Engineer: How does a minibinder grip an exposed strand where greasy side chains alternate with acidic ones? The target is the ethyl tert-butyl ether degradation protein EthD, from Actinomycetes.

Target sequence: MILKPVGIYREMYRDKHGELPSLADSVTQQMLPDHAEIIGYLNNAPAGFDVMESVKHLFEEDRWIPGGSSLNSDGVWVWRQDSIEYLADQPLEIPADFVNHVRANDYTPPAVDEGDTFYDALLHYF

Starting binder: MELTTPFRVKNREQKELLKKRLVEAAEKVLGEENEEAVELLKQYEVRGKNAPGSIVVNNVELPESEEAEKKLEKLEEEAEKVYEEVKAAVQ

Predicted complex (target, then binder):
Amino acid sequence: MILKPVGIYREMYRDKHGELPSLADSVTQQMLPDHAEIIGYLNNAPAGFDVMESVKHLFEEDRWIPGGSSLNSDGVWVWRQDSIEYLADQPLEIPADFVNHVRANDYTPPAVDEGDTFYDALLHYF
Amino acid sequence: MELTTPFRVKNREQKELLKKRLVEAAEKVLGEENEEAVELLKQYEVRGKNAPGSIVVNNVELPESEEAEKKLEKLEEEAEKVYEEVKAAVQ
């Protein structure tokens, strides 16, 4: 099983995931018209993996994001807890297929089958 | 410090128990002189009423010193005990 990343950037990792997009390269000019509803979807993840860790904000000095590396998923896509903060606070490109997926589900995440294979796929992004 | 819980907690109540016990271990080991680190751990909010999962204690940063290294090693040791106790209690 492979989960697709949204809001996960190479700057969040030191020695892995160089294939991920850069946050700096993902900045765009305008938020989507349904931006708030998309953020609501991200905040209502039905499944995830909790990490009791504070991560440094990527560009605000002396700021920590509690639980930032915690992982969220709807069974198709995966994002971090700090992903939600970055996506909420500034206009960032969001993959078109993620946006279409969220809209097709009427902004309500589907149920997830939380087996061992699912959690192994989540841990790929820890 | 990086710790991984080998099992999934089943509900929010079990996640709250794990968080409570990990915070208590951190308070015991780090004490008042490291209140900022303890406060960051306390700010972790247990996610979602219907999102089961495990909790991992990771990366408590203190100023470099021999005393800080000993505290972080002890915190890792205590957190591992907490994981085993919670695992036993919820199975």
């Amino acid at each position: 099983m492979i989960l697709k990343p949204v809001g996960i950037y190479r700057e969040m990792y030191r020695d892995k995931h160089g294939e991920l997009p850069s946050l700096a390269d993902s900045v765009t000019q305008q938020m989507l018209p349904d931006h708030a509803e998309i953020i609501g979807y991200l905040n209502n993840a039905p499944a995830g993996f909790d990490v009791m860790e504070s991560v440094k904000h990527l560009f605000e000095e002396d700021r920590w994001i509690p639980g930032g590396s915690s992982l969220n998923s709807d069974g198709v896509w995966v994002w971090r807890q700090d992903s939600i903060e970055y996506l909420a606070d500034q206009p960032l490109e969001i993959p078109a297929d993620f946006v279409n997926h969220v809209r097709a589900n009427d902004y309500t995440p589907p149920a997830v089958d939380e087996g061992d294979t699912f959690y192994d796929a989540l841990l790929h992004y820890f | 410090m990086e710790l991984t819980t080998p099992f999934r907690v089943k509900n929010r109540e079990q996640k709250e128990l794990l968080k409570k016990r990990l915070v208590e271990a951190a308070e015991k080991v780090l004490g008042e002189e490291n209140e900022e680190a303890v406060e960051l751990l306390k700010q972790y909010e247990v996610r979602g009423k219907n999102a089961p999962g495990s909790i991992v204690v990771n990366n408590v940063e203190l100023p470099e010193s021999e005393e800080a290294e000993k505290k972080l090693e002890k915190l890792e040791e205590e957190a591992e005990k907490v994981y085993e106790e919670v695992k036993a209690a919820v199975q």

Analyst: It has to cover hydrocarbon while leaving the charges access to partners or water. Initially, the binder's second strand pairs with the target backbone at Asp50 and Met52, and two binder helices meet those residues' side chains. Every structure and outcome here is a computed prediction, with no measurement behind it. Each candidate is compared with the reference, the best design so far.

Engineer: What happens with leucine 41 to lysine, in the second helix, where the leucine rests on target Met52?

Analyst: It ranks far lower, and no reliable binding arrangement emerges. A charge is probably costly against that nonpolar methionine.

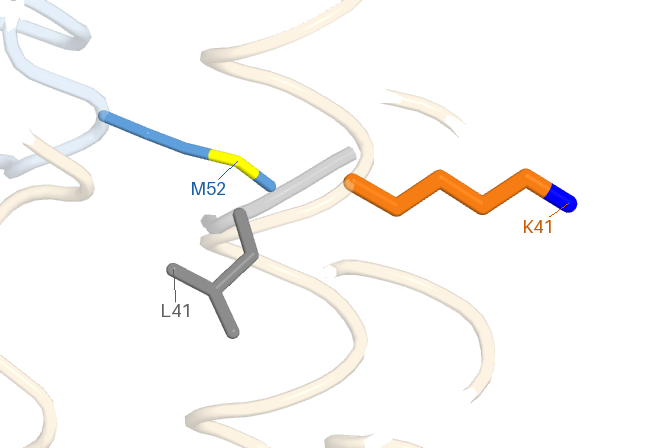
Leucine 41 to lysine near target Met52, overlaid on the earlier pose, with the old side chain gray, the new orange and the target blue. Each close-up shows one of several predicted models, with close polar atoms joined by dashes; the text counts only contacts that most of the models share.

Engineer: And asparagine 58 to leucine? That second-strand asparagine hydrogen-bonds to target Glu53.

Analyst: This ranks higher and becomes the reference. Leu58 only grazes target Met52, but contacts rearrange elsewhere: binder Thr4 reaches target Phe126, while binder Pro52 leaves target Glu114 and Tyr119. The benefit may come from that resettling.

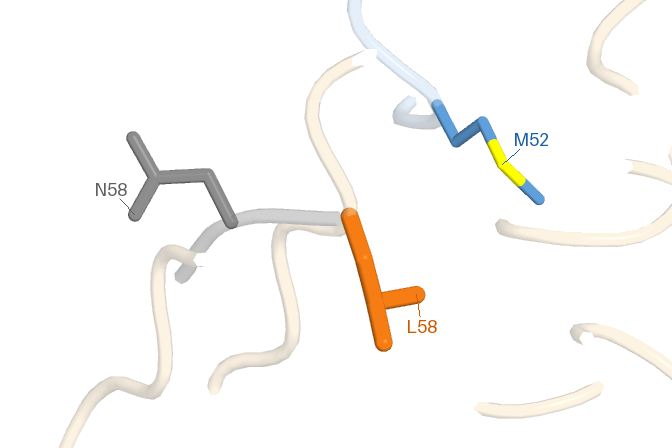
Asparagine 58 to leucine, beside target Met52.

Engineer: What about lysine 19 to tyrosine in the first helix, with valine 56 to arginine in the second strand? Both old residues touch target Met52.

Analyst: The pair is inferior by the score. Tyr19 keeps that contact, Arg56 merely brushes target Asp50, and binder Ile55 loses its backbone bond to target Gly48. Arginine may disturb the strand pairing, though neither swap is isolated.

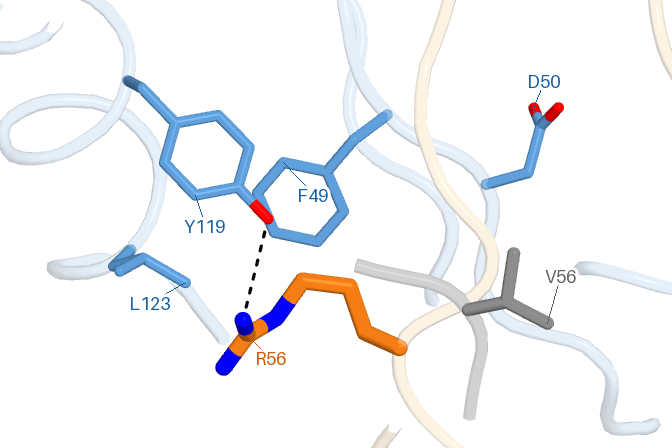
Valine 56 to arginine, with target Phe49, Asp50, Tyr119 and Leu123.

Engineer: In the first strand, Arg8 forms a salt bridge with target Asp116 and leans on target Tyr119. How does arginine 8 to asparagine fare?

Analyst: It ranks about level, so the reference stays. Asn8 has no lasting contact, and the binder shifts, gaining hydrogen bonds to target Leu71 and Asn72 that may offset the loss.

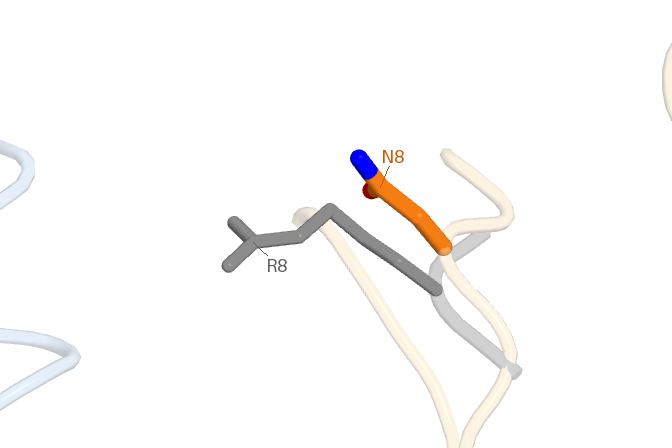
Arginine 8 to asparagine, with no target residue near enough to draw.

Engineer: Take leucine 41 to tyrosine with asparagine 59 to arginine. The leucine meets target Met52, and the second-strand asparagine hydrogen-bonds to target Glu53.

Analyst: That candidate ranks lower. The binder sits differently, and neither new residue holds the target, despite arginine's potential to pair with glutamate. Either larger side chain could be a poor fit.

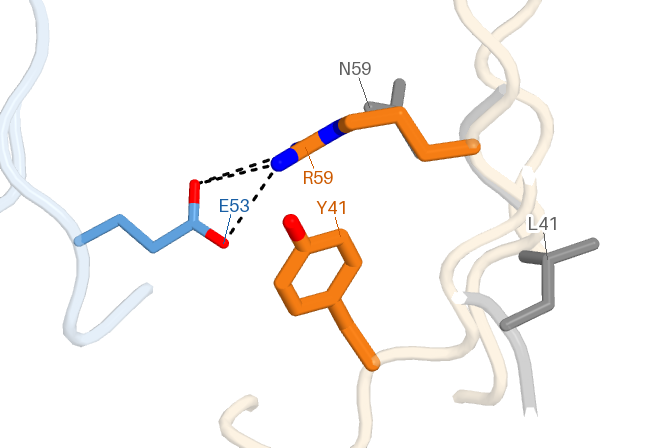
Asparagine 59 to arginine and leucine 41 to tyrosine, with target Glu53.

Engineer: What of arginine 8 to tyrosine, again replacing the partner of target Asp116 and Tyr119?

Analyst: By the score, it is inferior. Tyr8 finds no stable partner, and binder Ile55 loses its bond to target Gly48. Since asparagine is tolerated here, the missing salt bridge alone doesn't explain the drop.

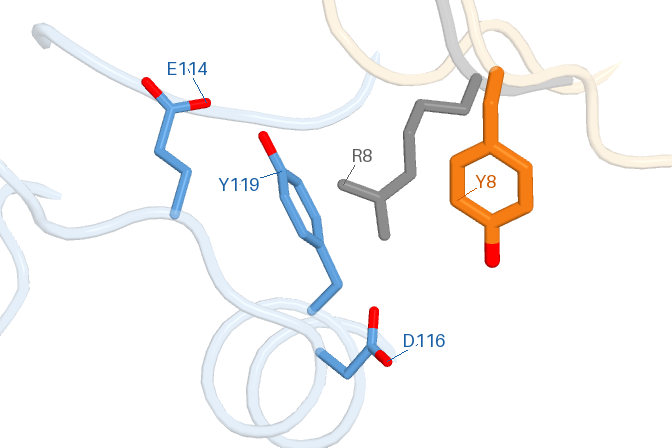
Arginine 8 to tyrosine, with target Glu114, Asp116 and Tyr119.

Engineer: Consider leucine 40 to asparagine with valine 57 to isoleucine. The second-helix leucine touches target Ser54 and Trp64. The strand valine pairs with the target backbone and contacts its Phe49, Val51 and Phe126.

Analyst: Together they rank far lower. In a different pose, Asn40 disengages and Ile57 keeps only target Phe126. Losing hydrophobic cover on the tryptophan is a plausible cause, but this candidate cannot separate the swaps.

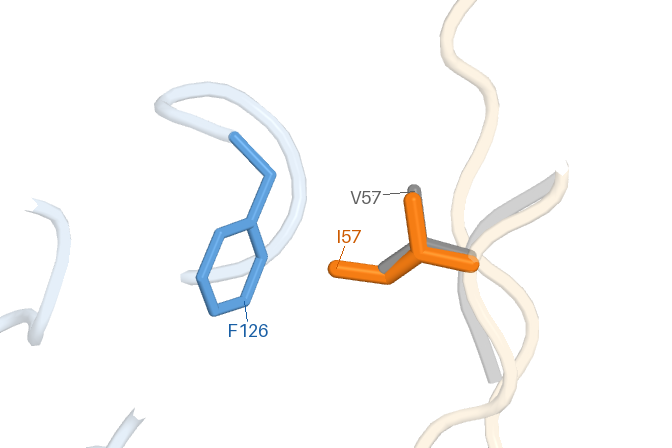
Valine 57 to isoleucine, beside target Phe126.

Engineer: And isoleucine 55 to histidine? This strand residue lies against target Phe49 and Tyr119, with backbone bonds to target Gly48 and Asp50.

Analyst: The ranking hardly moves, and isoleucine stays. His55 retains both aromatic neighbours and the Asp50 bond, suggesting that a flat ring can cover this surface too.

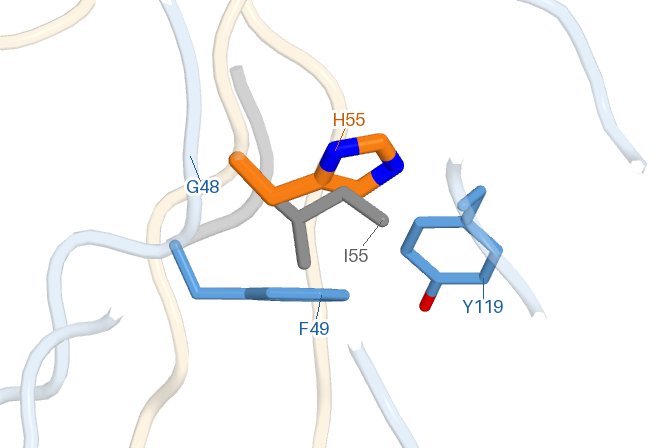
Isoleucine 55 to histidine, with target Gly48, Phe49 and Tyr119.

Engineer: How about lysine 49 to proline with glutamate 76 to alanine? The loop lysine skims target Asn44, and the third-helix glutamate has no persistent contact.

Analyst: It is roughly a tie, and neither is kept. Neither new residue engages the target, so both positions look peripheral.

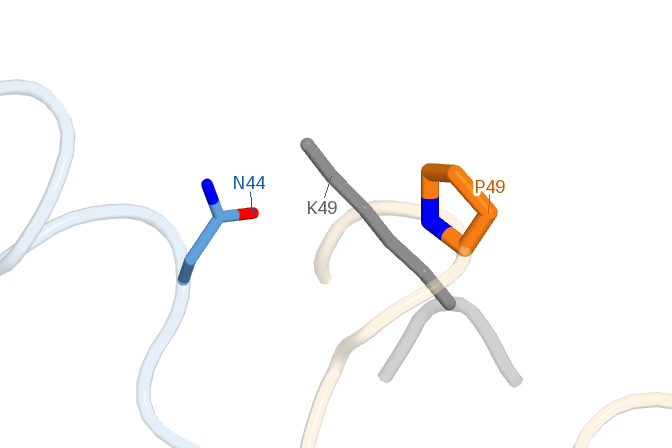
Lysine 49 to proline, near target Asn44.

Engineer: What comes of arginine 47 to asparagine with glutamate 61 to phenylalanine? The second-helix arginine salt-bridges to target Asp50 and hydrogen-bonds to target Asn72 and Gln81. The strand glutamate just reaches target Arg14.

Analyst: The candidate is superior by the score, and both swaps carry forward. Asn47 rests on target Pro66, while Phe61 has no steady partner. Binder Lys19 now bridges to target Asp50, and binder Ala51 settles against it, perhaps compensating for the arginine. Neither swap can take sole credit.

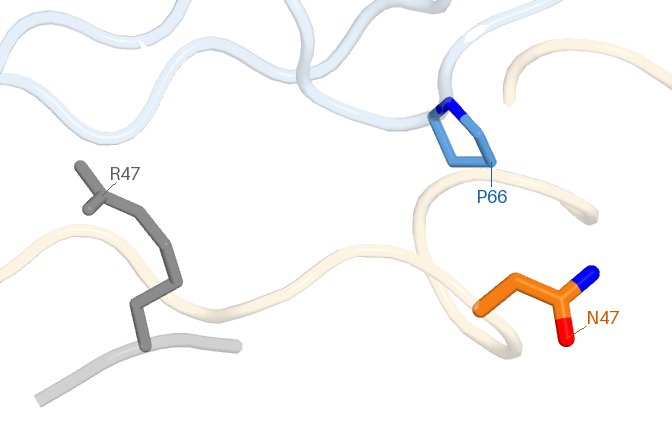
Arginine 47 to asparagine, beside target Pro66.

Engineer: In the second helix, Gln43 lightly touches target Ser54, Trp64 and Pro66. What does glutamine 43 to aspartate do?

Analyst: It ranks far below the reference. The binder adopts another pose, with Asp43 disengaged. Aspartate is shorter, charged and less comfortable in a helix, any of which might matter, but such light contacts don't explain so large a fall.

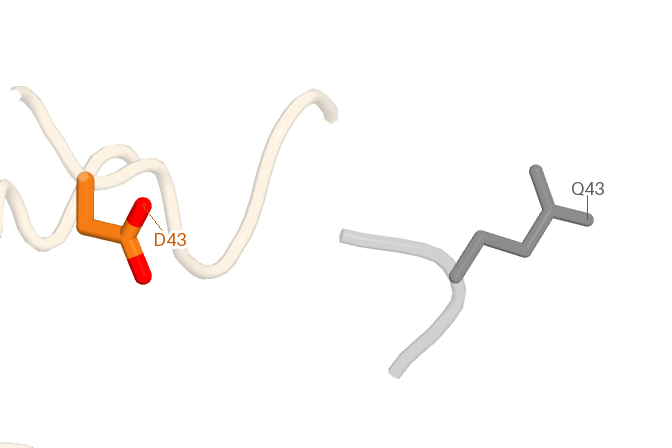
Glutamine 43 to aspartate, with no target residue within drawing range.

Engineer: Suppose two starting residues return, through leucine 58 to asparagine and phenylalanine 61 to glutamate. The leucine now sits against target Met52, while the phenylalanine has no firm contact.

Analyst: That is far inferior by the score. Glu61 gains a salt bridge to target Arg14, but Asn58 only skims the methionine, and the shifted binder loses the bridge from its Lys19 to target Asp50. Leucine's earlier solo gain suggests its removal contributes.

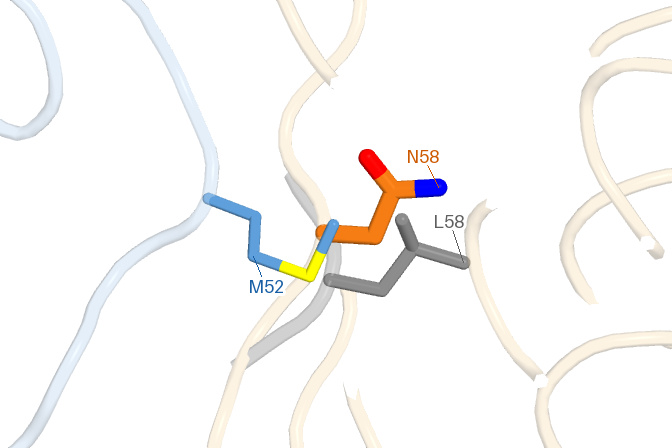
Leucine 58 to asparagine, beside target Met52.

Engineer: And alanine 51 to tyrosine with valine 57 to isoleucine? The loop alanine touches target Asp50 and bonds to it through its backbone. The valine pairs with the target strand and meets its Val51 and Phe126.

Analyst: This pair ranks higher, giving a new reference. Tyr51 spreads over target Asp50, Gly67, Ser70 and Gln81 and hydrogen-bonds to the backbone of target Pro66. Ile57 preserves the pairing and adds target Phe49. Fuller coverage probably helps, though the shares are unknown. Isoleucine's fit here also points toward Asn40 as the earlier problem.

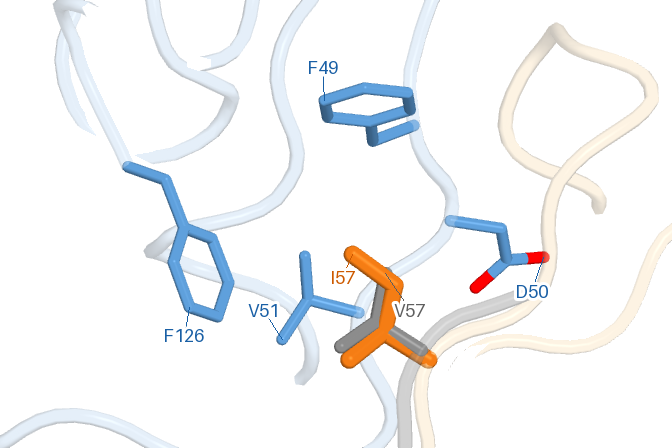
Valine 57 to isoleucine, with target Phe49, Asp50, Val51 and Phe126.

Engineer: What about tyrosine 44 to phenylalanine with proline 52 to tyrosine? The second-helix tyrosine hydrogen-bonds to target Asp50 and covers target Val51, Met52 and Gly67. The loop proline touches target Ala45, Ala47 and Asn72.

Analyst: They rank much lower. Phe44 keeps the packing but lacks the bonding hydroxyl, Tyr52 only grazes target Pro46, and binder Tyr51 loses its bond to target Pro66. A covered aspartate short of a partner, a loosened loop, or both could be responsible.

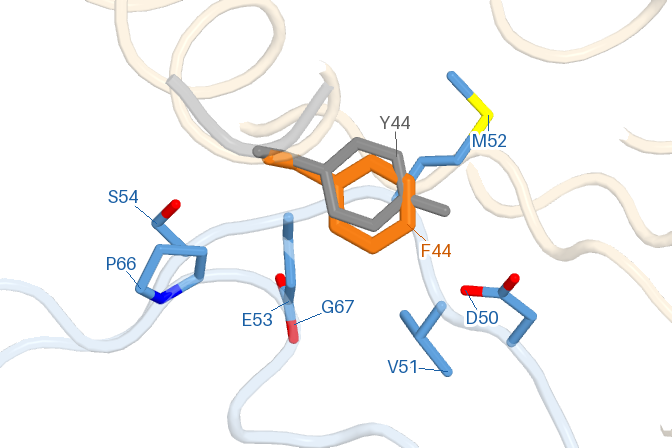
Tyrosine 44 to phenylalanine, with target residues including Asp50, Val51, Met52 and Gly67.

Engineer: How does glutamine 43 to leucine compare? The glutamine still just brushes target Ser54, Trp64 and Pro66.

Analyst: It is far inferior by the score. The pose changes, and Leu43 holds no contact. Leucine is neutral and suits helices, so charge or helix strain cannot explain both swaps here. Glutamine's long, polar side chain may matter, but the contacts don't show how.

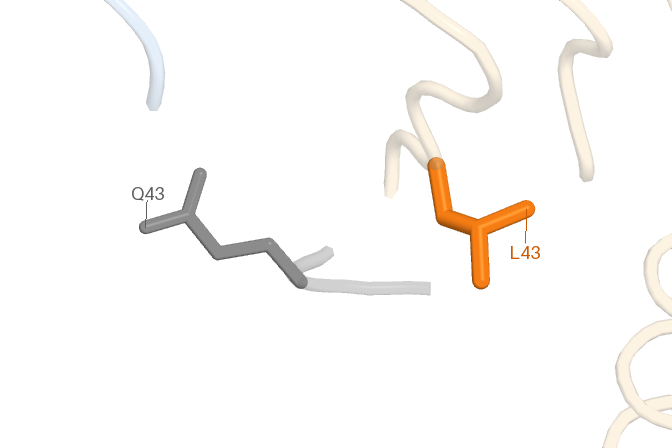
Glutamine 43 to leucine, with no target residue close enough to show.

Engineer: Take lysine 15 to isoleucine with tyrosine 51 to isoleucine. The first-helix lysine salt-bridges to target Asp50, and the tyrosine covers that aspartate and its surroundings.

Analyst: The candidate ranks far lower, with no dependable pose to inspect. Replacing two polar neighbours with hydrocarbon probably leaves the acid poorly satisfied, although their separate effects are unknown.

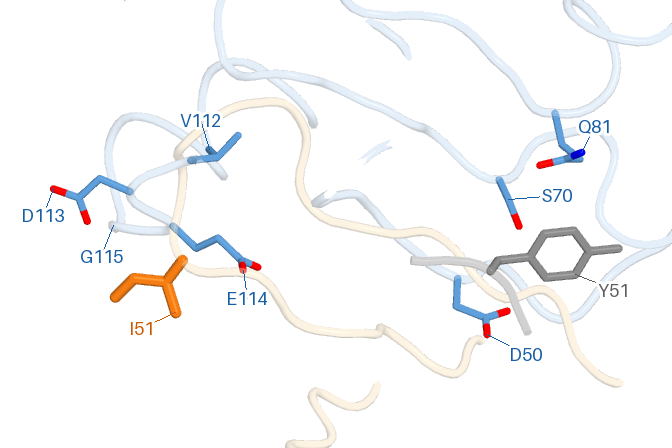
Tyrosine 51 to isoleucine, overlaid on the earlier pose, with target residues including Asp50, Ser70 and Gln81.

Engineer: And tyrosine 51 to arginine alone, replacing the ring against target Asp50, Gly67, Ser70 and Gln81?

Analyst: The two rank about equally, so tyrosine remains. Arg51 salt-bridges to target Asp50 and hydrogen-bonds to the target's Asn72, Gln81 and backbone at Phe49 and Leu71. That polar network apparently substitutes for the ring's contacts.

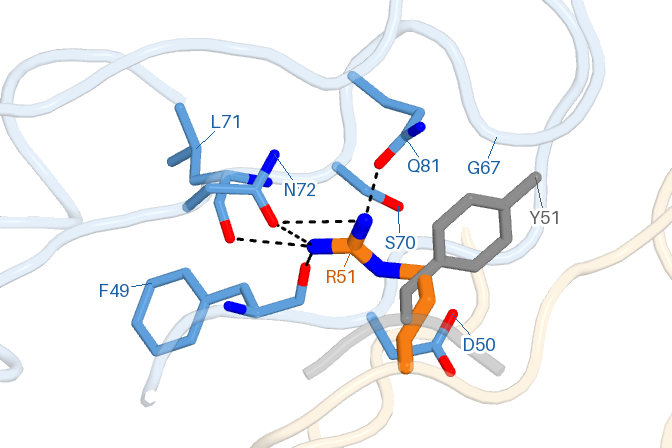
Tyrosine 51 to arginine, with target residues including Phe49, Asp50, Leu71, Asn72 and Gln81.

Engineer: What follows from leucine 58 to glutamate with phenylalanine 61 to asparagine? The leucine contacts target Met52, and the phenylalanine now grazes target Glu53.

Analyst: A much lower ranking. The binder shifts, putting Glu58 on target Phe126 and Asn61 on target Trp64, and its Lys19 loses the bridge to target Asp50. This fits a preference for hydrocarbon at 58, though position 61 changes too.

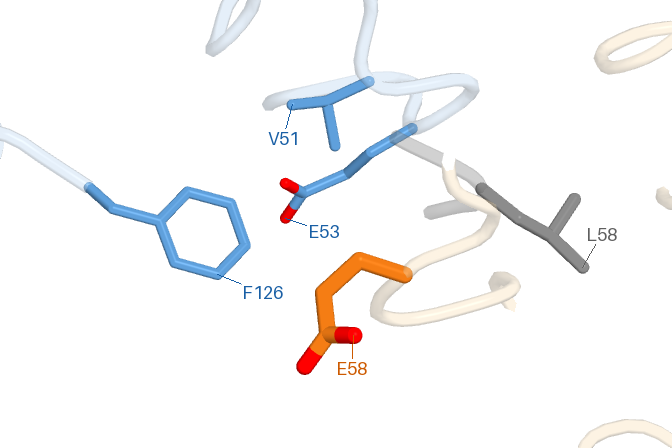
Leucine 58 to glutamate, with target Val51, Glu53 and Phe126.

Engineer: Which design is best overall?

Analyst: The one combining asparagine 58 to leucine, arginine 47 to asparagine, glutamate 61 to phenylalanine, alanine 51 to tyrosine and valine 57 to isoleucine. It ranks far higher than the start, with a confidently predicted interface.

Final binder: MELTTPFRVKNREQKELLKKRLVEAAEKVLGEENEEAVELLKQYEVNGKNYPGSIVILNVFLPESEEAEKKLEKLEEEAEKVYEEVKAAVQ

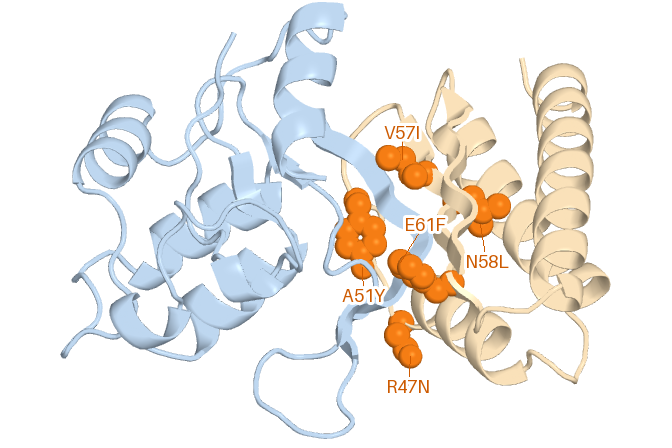
The final complex, with the target pale blue, the binder pale orange and side chains differing from the start as orange spheres.

Engineer: So what does this target want from a binder?

Analyst: The predictions favor a strand that pairs with the target backbone at Asp50 and Met52. Binder Ile55 and Ile57 supply that pairing while covering target aromatics, and histidine also serves at 55. Target Met52 is best surrounded by hydrocarbon, from binder Leu22, Leu41, Val56 and Leu58, with binder Leu40 covering target Trp64.

Around the acids, they favor polar partners: binder Lys15, Lys19 and Tyr44 for target Asp50, tyrosine or arginine at binder position 51 alongside, and binder Asn59 for target Glu53. They also favor keeping binder Gln43, despite its faint contacts.

They disfavor lysine at binder position 41, tyrosine at 8, and aspartate or leucine at 43. On the less certain evidence of paired swaps, they also argue against polar residues at 40 or 58, arginine at 56, and stripping polar partners from target Asp50.